Shaping a minibinder against a RelE/ParE family toxin

The starting design is a 69-residue minibinder that lays its strands and loops against a mostly helical face of its target, a type II toxin-antitoxin system RelE/ParE family toxin from Selenomonadaceae. Every structure and every judgment of binding here comes from computation, not from experiment.

Target sequence: MNYSVKLADTAKQDLREIAIRIAQKAKDIEVAKKFVLELREECKELASLPDRGAFPKDRILRSSGYRYIVYKEYIIFYLIDNERHIVNIMSIFNAKKDYFRVMRKYI

Starting binder sequence: MRRFFVIDLNDFSVIDVEASDDPREVARLLGVPSAEPYFKDPKDGLAFLFRYVDEDGEVRFLLILRSPA

Modelled complex:
């Protein structure tokens, strides 16, 4: 069974900010393109295996039902809607930054 | 001609486009009805965000990155 993988509004904002920052730092939109395509491939596996992600150690996120996958230094948090067969990507953030500071915008 | 990288933020789809200097032309080619970006990066002209309502009434976002000249 395949789920639809969708970006929540918060994750859309995260992706926008990351793609722009990568393109600015590299001075090359091809670097941002490569990142987005690779991230999409990682998220695509959730369509057929939505339960593959790990549970976070943070108690609030875990009790809310969050799972995550990792791509490079980025952590992708998602929720599964089994009734609608949707994987909702809720946030994408850089694990090298202040982990709790970034994550609090979703609690 | 400039290179553009277009990300549909609703479904992750990605398109490379070559067009003139104007991201509005790119947006129109992709079926976006609005003529003006919802947000643009004023510093470098690198990023343009278009917001529109699709045929089903859903709000959609298209992020367009424009390569330097």
């Amino acid at each position: 069974m395949n789920y639809s993988v969708k970006l929540a509004d918060t994750a859309k904002q995260d992706l926008r900010e990351i793609a722009i920052r990568i393109a600015q730092k590299a001075k090359d939109i091809e670097v941002a393109k490569k990142f987005v395509l690779e991230l999409r491939e990682e998220c695509k596996e959730l369509a057929s295996l939505p339960d593959r992600g790990a549970f976070p150690k943070d108690r609030i996120l875990r009790s809310s039902g969050y799972r995550y996958i990792v791509y490079k230094e980025y952590i992708i948090f998602y929720l599964i809607d089994n009734e609608r067969h949707i994987v909702n990507i809720m946030s994408i953030f850089n694990a090298k930054k202040d982990y709790f500071r970034v994550m609090r915008k979703y609690i | 001609m400039r290179r553009f990288f277009v990300i549909d933020l609703n479904d992750f789809s990605v398109i490379d486009v070559e067009a003139s200097d104007d991201p509005r032309e790119v947006a129109r080619l992709l079926g976006v009805p609005s003529a003006e970006p919802y947000f643009k990066d004023p510093k470098d002209g690198l990023a343009f965000l278009f917001r529109y309502v699709d045929e089903d009434g859903e709000v959609r976002f298209l992020l367009i990155l424009r390569s330097p000249a």

On the binder's first strand, F5 and I7 meet target V36, and in the following loop L9 rests on target K12 and L15. On the second strand, F12 sits among target L7, L15, L39, R40 and C43. Binder L46 lies against target A23 and Q24, while binder L65 and S67 touch target I29. Salt bridges join binder R3 to target E30 and binder D16 to target K33. Each round makes a substitution in the parent sequence, meaning the best binder so far.

1. Q: What does I7T do on the first strand? A: It is predicted to bind about as well as the parent sequence, which keeps I7. Threonine, branched like isoleucine but smaller and more polar, still touches target V36. Elsewhere the changes may offset each other: binder Y38 gains a hydrogen bond to target D9, for example, while binder F12 leaves target L15.

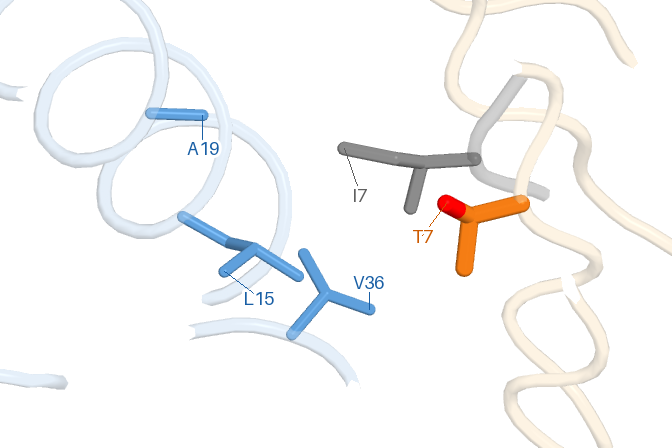
I7T near target L15, A19 and V36, with the old side chain in gray, the new one in orange and target residues in blue. Only one of the repeated predictions is pictured each time, with dashes for its possible hydrogen bonds; some don't hold up in repeat predictions, and the text doesn't count them.

2. Q: How does F5W fare on the same strand? A: The variant is far less likely to bind, by the model, so F5 stays. Phenylalanine lies against target K33 and V36, but with tryptophan the binder cannot be placed reliably. The larger ring may not fit, though there are no new contacts to confirm this.

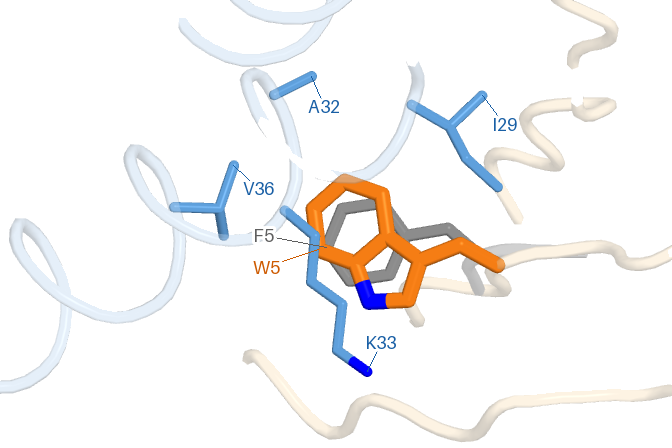
F5W with target I29, A32, K33 and V36.

3. Q: What follows from S67Q, in the loop near the binder's C-terminus? A: It is predicted to bind better and joins the parent sequence. Serine simply rests against target I29, whereas glutamine also hydrogen-bonds to that residue's backbone, plausibly because its amide reaches farther. Binder L49 and P68 also pick up contacts with target R16 and K27, respectively.

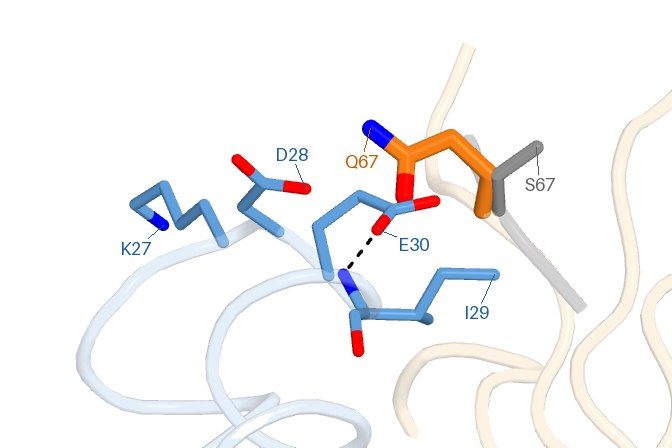
S67Q beside target K27, D28, I29 and E30.

4. Q: What happens with L65F on the fifth strand? A: This substitution is expected to hurt, and leucine is retained. Leucine touches target I29, and phenylalanine adds target A19 and K33. However, binder F5 leaves target V36, binder L9 leaves target L15, and binder D41 loses its hydrogen bond to target Q24. The ring may win its contacts by unsettling the wider fit.

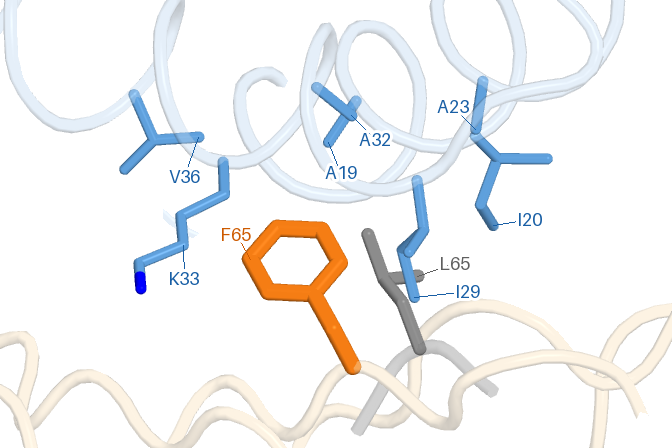
L65F among target residues including A19, I29 and K33.

5. Q: What does L9Q do in the loop after the first strand? A: The design is predicted to bind worse and is set aside. Glutamine stays against target K12 and hydrogen-bonds to its backbone and to target R16, but gives up leucine's contact with target L15. Binder F5 also loses target V36. The new polar bonds apparently do not repay the lost hydrophobic packing.

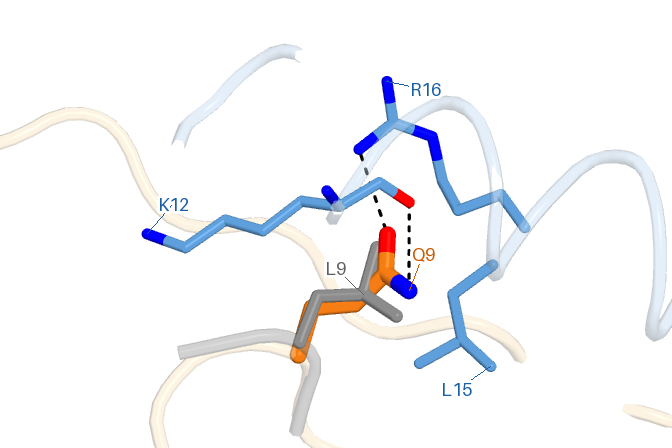
L9Q with target K12, L15 and R16.

6. Q: And L9R, at the same position? A: By the model it is far less likely to bind, so L9 remains. Where leucine nestles against target K12 and L15, arginine only grazes K12. A positive charge probably sits poorly beside target K12 and R16. Other contacts shift too, with binder I7 losing target V36 and binder L46 losing target A23.

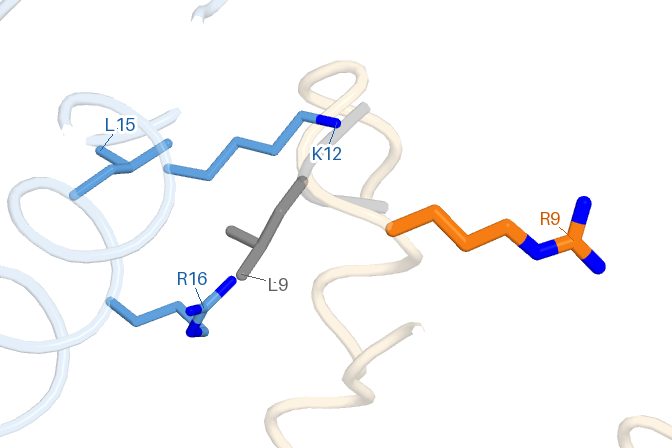
L9R with target K12, L15 and R16.

7. Q: How does the loop substitution L46F turn out? A: It is expected to hurt badly and is not kept. Leucine covers target A23 and Q24, while phenylalanine keeps A23 and trades Q24 for target K27, D28 and I29. Across the interface, binder F5 loses target V36 and binder R3 comes near the similarly charged target K33. This suggests that the ring shifts the binder into a poorer position.

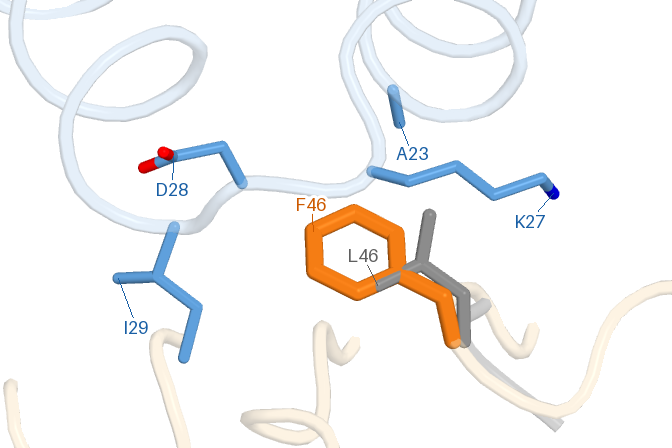
L46F near target A23, K27, D28 and I29, with the old binder overlaid on the new pose.

8. Q: What does L65N do on the fifth strand? A: The variant is predicted to bind far worse, and the parent sequence stands. Leucine gives target I29 a nonpolar partner, and with asparagine no dependable bound arrangement emerges. Taken with L65F, this suggests that the position needs a hydrophobic side chain of moderate size.

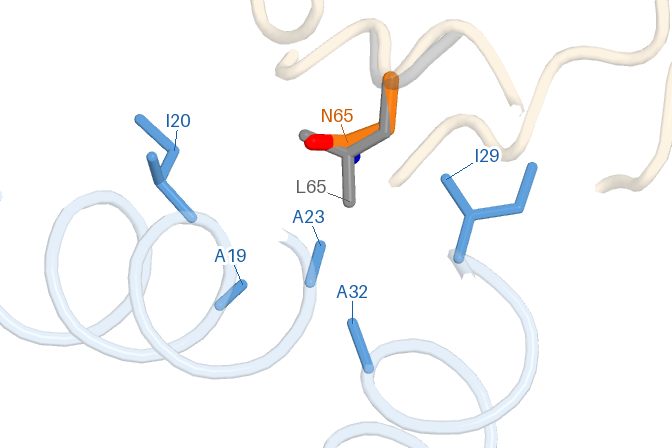
L65N overlaid on the earlier design's pose, near target A19, I20, A23, I29 and A32.

9. Q: What comes of L9I, which swaps leucine for its isomer? A: It is far less likely to bind, by the model, and is dropped. Isoleucine touches target K12 and R16 in place of K12 and L15, and binder L46 loses target A23. Hydrophobicity alone seems insufficient: branching closer to the backbone may keep the side chain from target L15, which glutamine and arginine also miss.

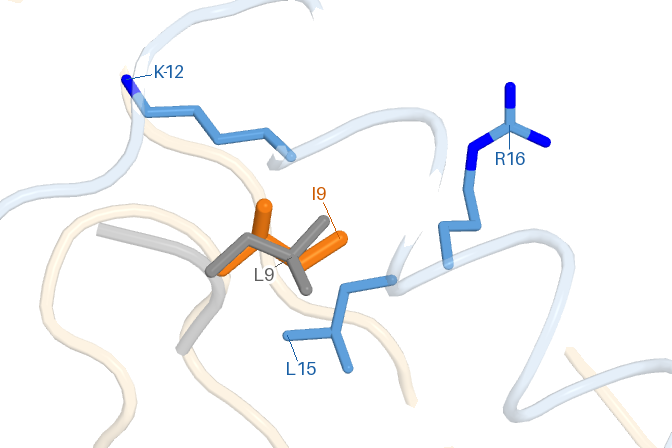
L9I with target K12, L15 and R16.

10. Q: What is the effect of F12Y on the second strand? A: It is predicted to bind far worse and is not carried forward. In the parent sequence, F12 contacts target L7, L15, V36, L39, R40 and C43, and its backbone hydrogen-bonds to R40. Tyrosine retains only the packing with L7 and R40. Its hydroxyl is probably hard to accommodate in this largely nonpolar pocket.

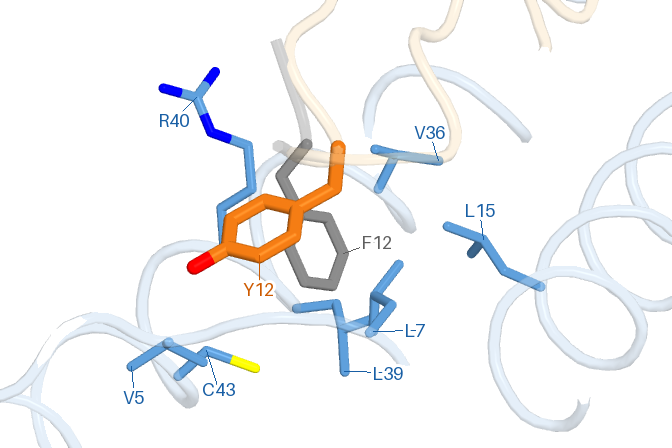
F12Y among target residues including L7, L15, V36, L39, R40 and C43.

11. Q: How does F12M fare in that pocket? A: It is expected to help, and M12 enters the parent sequence. Methionine keeps target L7, L39, R40 and C43, though here it lacks the ring's contacts with L15 and V36. The backbone hydrogen bond to target R40 now comes from binder D11, and binder V14 gains target K33. A flexible, nonpolar chain may fill the pocket while letting its neighbours settle.

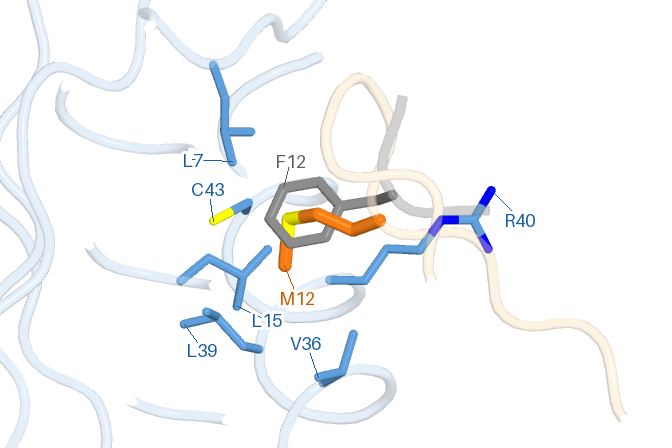
F12M among target L7, L15, V36, L39, R40 and C43.

12. Q: With M12 in place, what does L9Q do? A: It is again predicted to bind worse, and leucine stays. Glutamine forms the same hydrogen bonds, to the target K12 backbone and to target R16, and again lacks leucine's contact with target L15. Next door, binder N10 comes away from target K12.

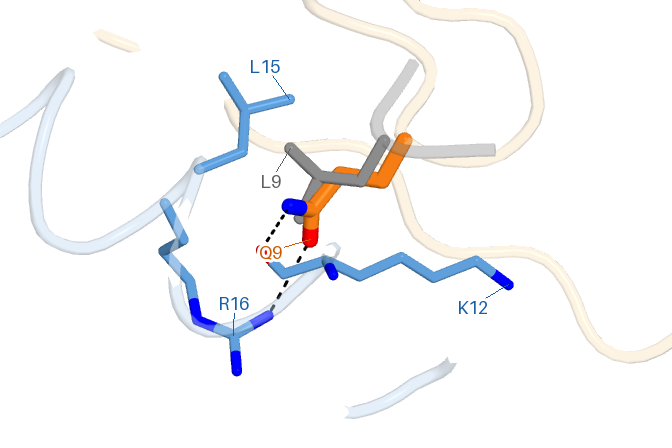
L9Q with target K12, L15 and R16.

13. Q: What happens with F5V on the first strand? A: The design is more likely to bind, by the model, and becomes the parent sequence. Phenylalanine at this stage touches target I29, E30 and K33, and valine keeps I29 and K33. Binder D16 now lies against target K33, although it also nears the negative target E30. Valine suits strands, and the contrast with tryptophan suggests that less bulk lets this edge sit closer.

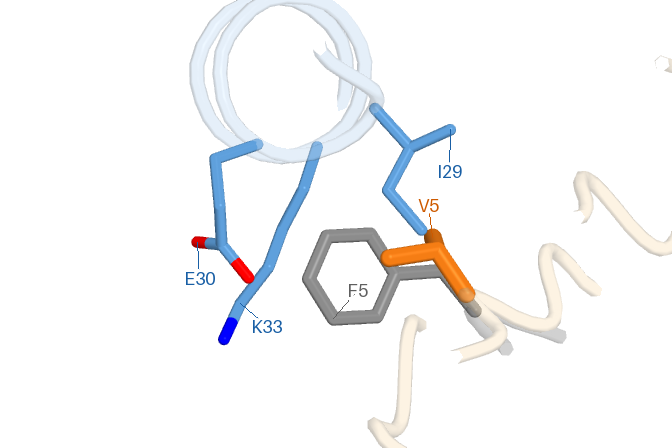
F5V beside target I29, E30 and K33.

14. Q: What does Q67F do in the C-terminal loop? A: It is expected to hurt, so Q67 is retained. Phenylalanine still touches target I29 and adds target E30, but cannot make glutamine's hydrogen bond to the I29 backbone. Serine lacks that bond too, which supports the inference that it underlies glutamine's advantage.

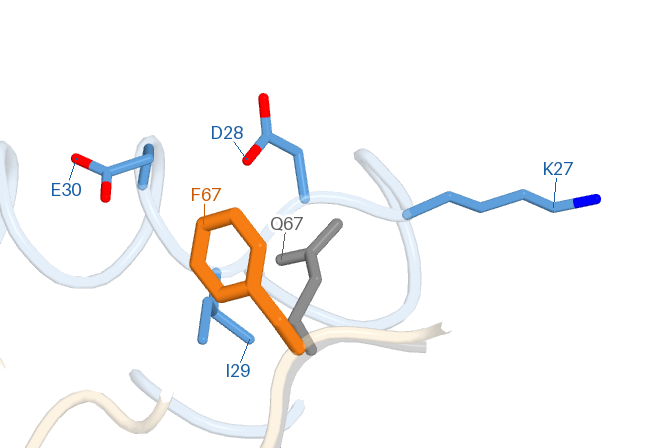
Q67F beside target K27, D28, I29 and E30.

15. Q: With both V5 and M12 in the binder, how does L9Q turn out? A: It is less likely to bind, by the model, and is left behind. Leucine now lies against target K12, L15 and R16. Glutamine makes its two hydrogen bonds but packs only with K12, while binder N10 loses target K12 and binder L63 loses target I20. The preference for leucine thus holds across different parent sequences.

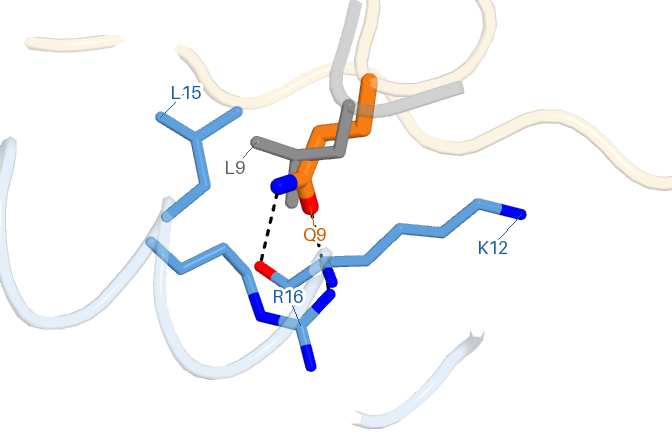
L9Q with target K12, L15 and R16.

16. Q: What follows from S13T on the second strand? A: It is expected to make little difference, and S13 stays. Serine and threonine both merely brush target R40, so the extra methyl group seems to have little to engage.

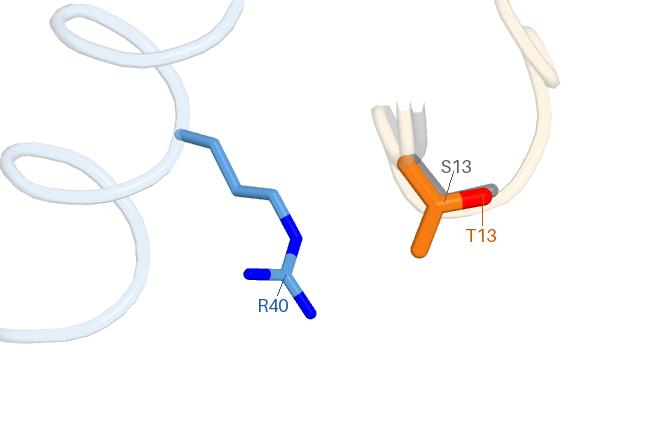
S13T near target R40.

17. Q: What does the loop substitution S20P do? A: Predicted binding is about the same, and the parent sequence is unchanged. Neither serine nor proline makes a lasting contact with the target, which probably explains why restricting the backbone here matters so little.

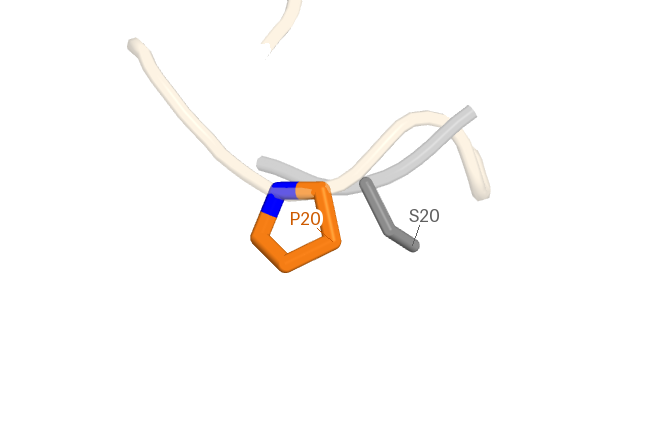
S20P, with no target residue close enough to be drawn.

The best design overall is F5V+F12M+S67Q. It is predicted to bind far better than the starting design, and its interface is modelled with confidence.

Final binder sequence: MRRFVVIDLNDMSVIDVEASDDPREVARLLGVPSAEPYFKDPKDGLAFLFRYVDEDGEVRFLLILRQPA

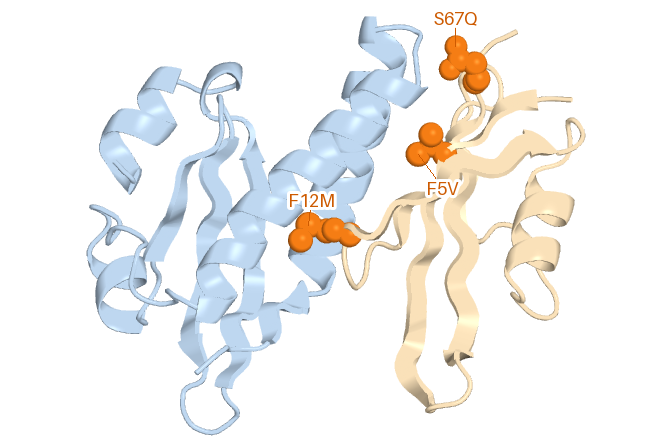
The final complex, with the target in pale blue, the binder in pale orange and the side chains of F5V+F12M+S67Q as orange spheres.

What does this target want from a binder? The predictions favor nonpolar side chains whose shapes match its helical face. At binder position 12 they favor methionine, which in the final complex touches target L7, L15, L39, R40 and C43. At position 9 they favor leucine, the only residue tried there that reaches target L15. Leucine is also preferred at binder 46, against target A23 and Q24, and at binder 65, against target I29, while a compact valine suits binder 5, beside target I29 and K33.

Among polar contacts, the predictions favor glutamine at binder 67, where it can bond to the target I29 backbone. The salt bridges from binder R3 and D16 to target E30 and K33 persist, as does the bond from binder D41 to target Q24, although no round tests them directly.

The predictions argue against larger aromatic side chains at binder positions 5, 46 and 65, phenylalanine at 67, tyrosine at 12, asparagine at 65, and a polar, positive or differently branched residue at 9. On this surface, an added contact or hydrogen bond is best judged by the packing it may displace.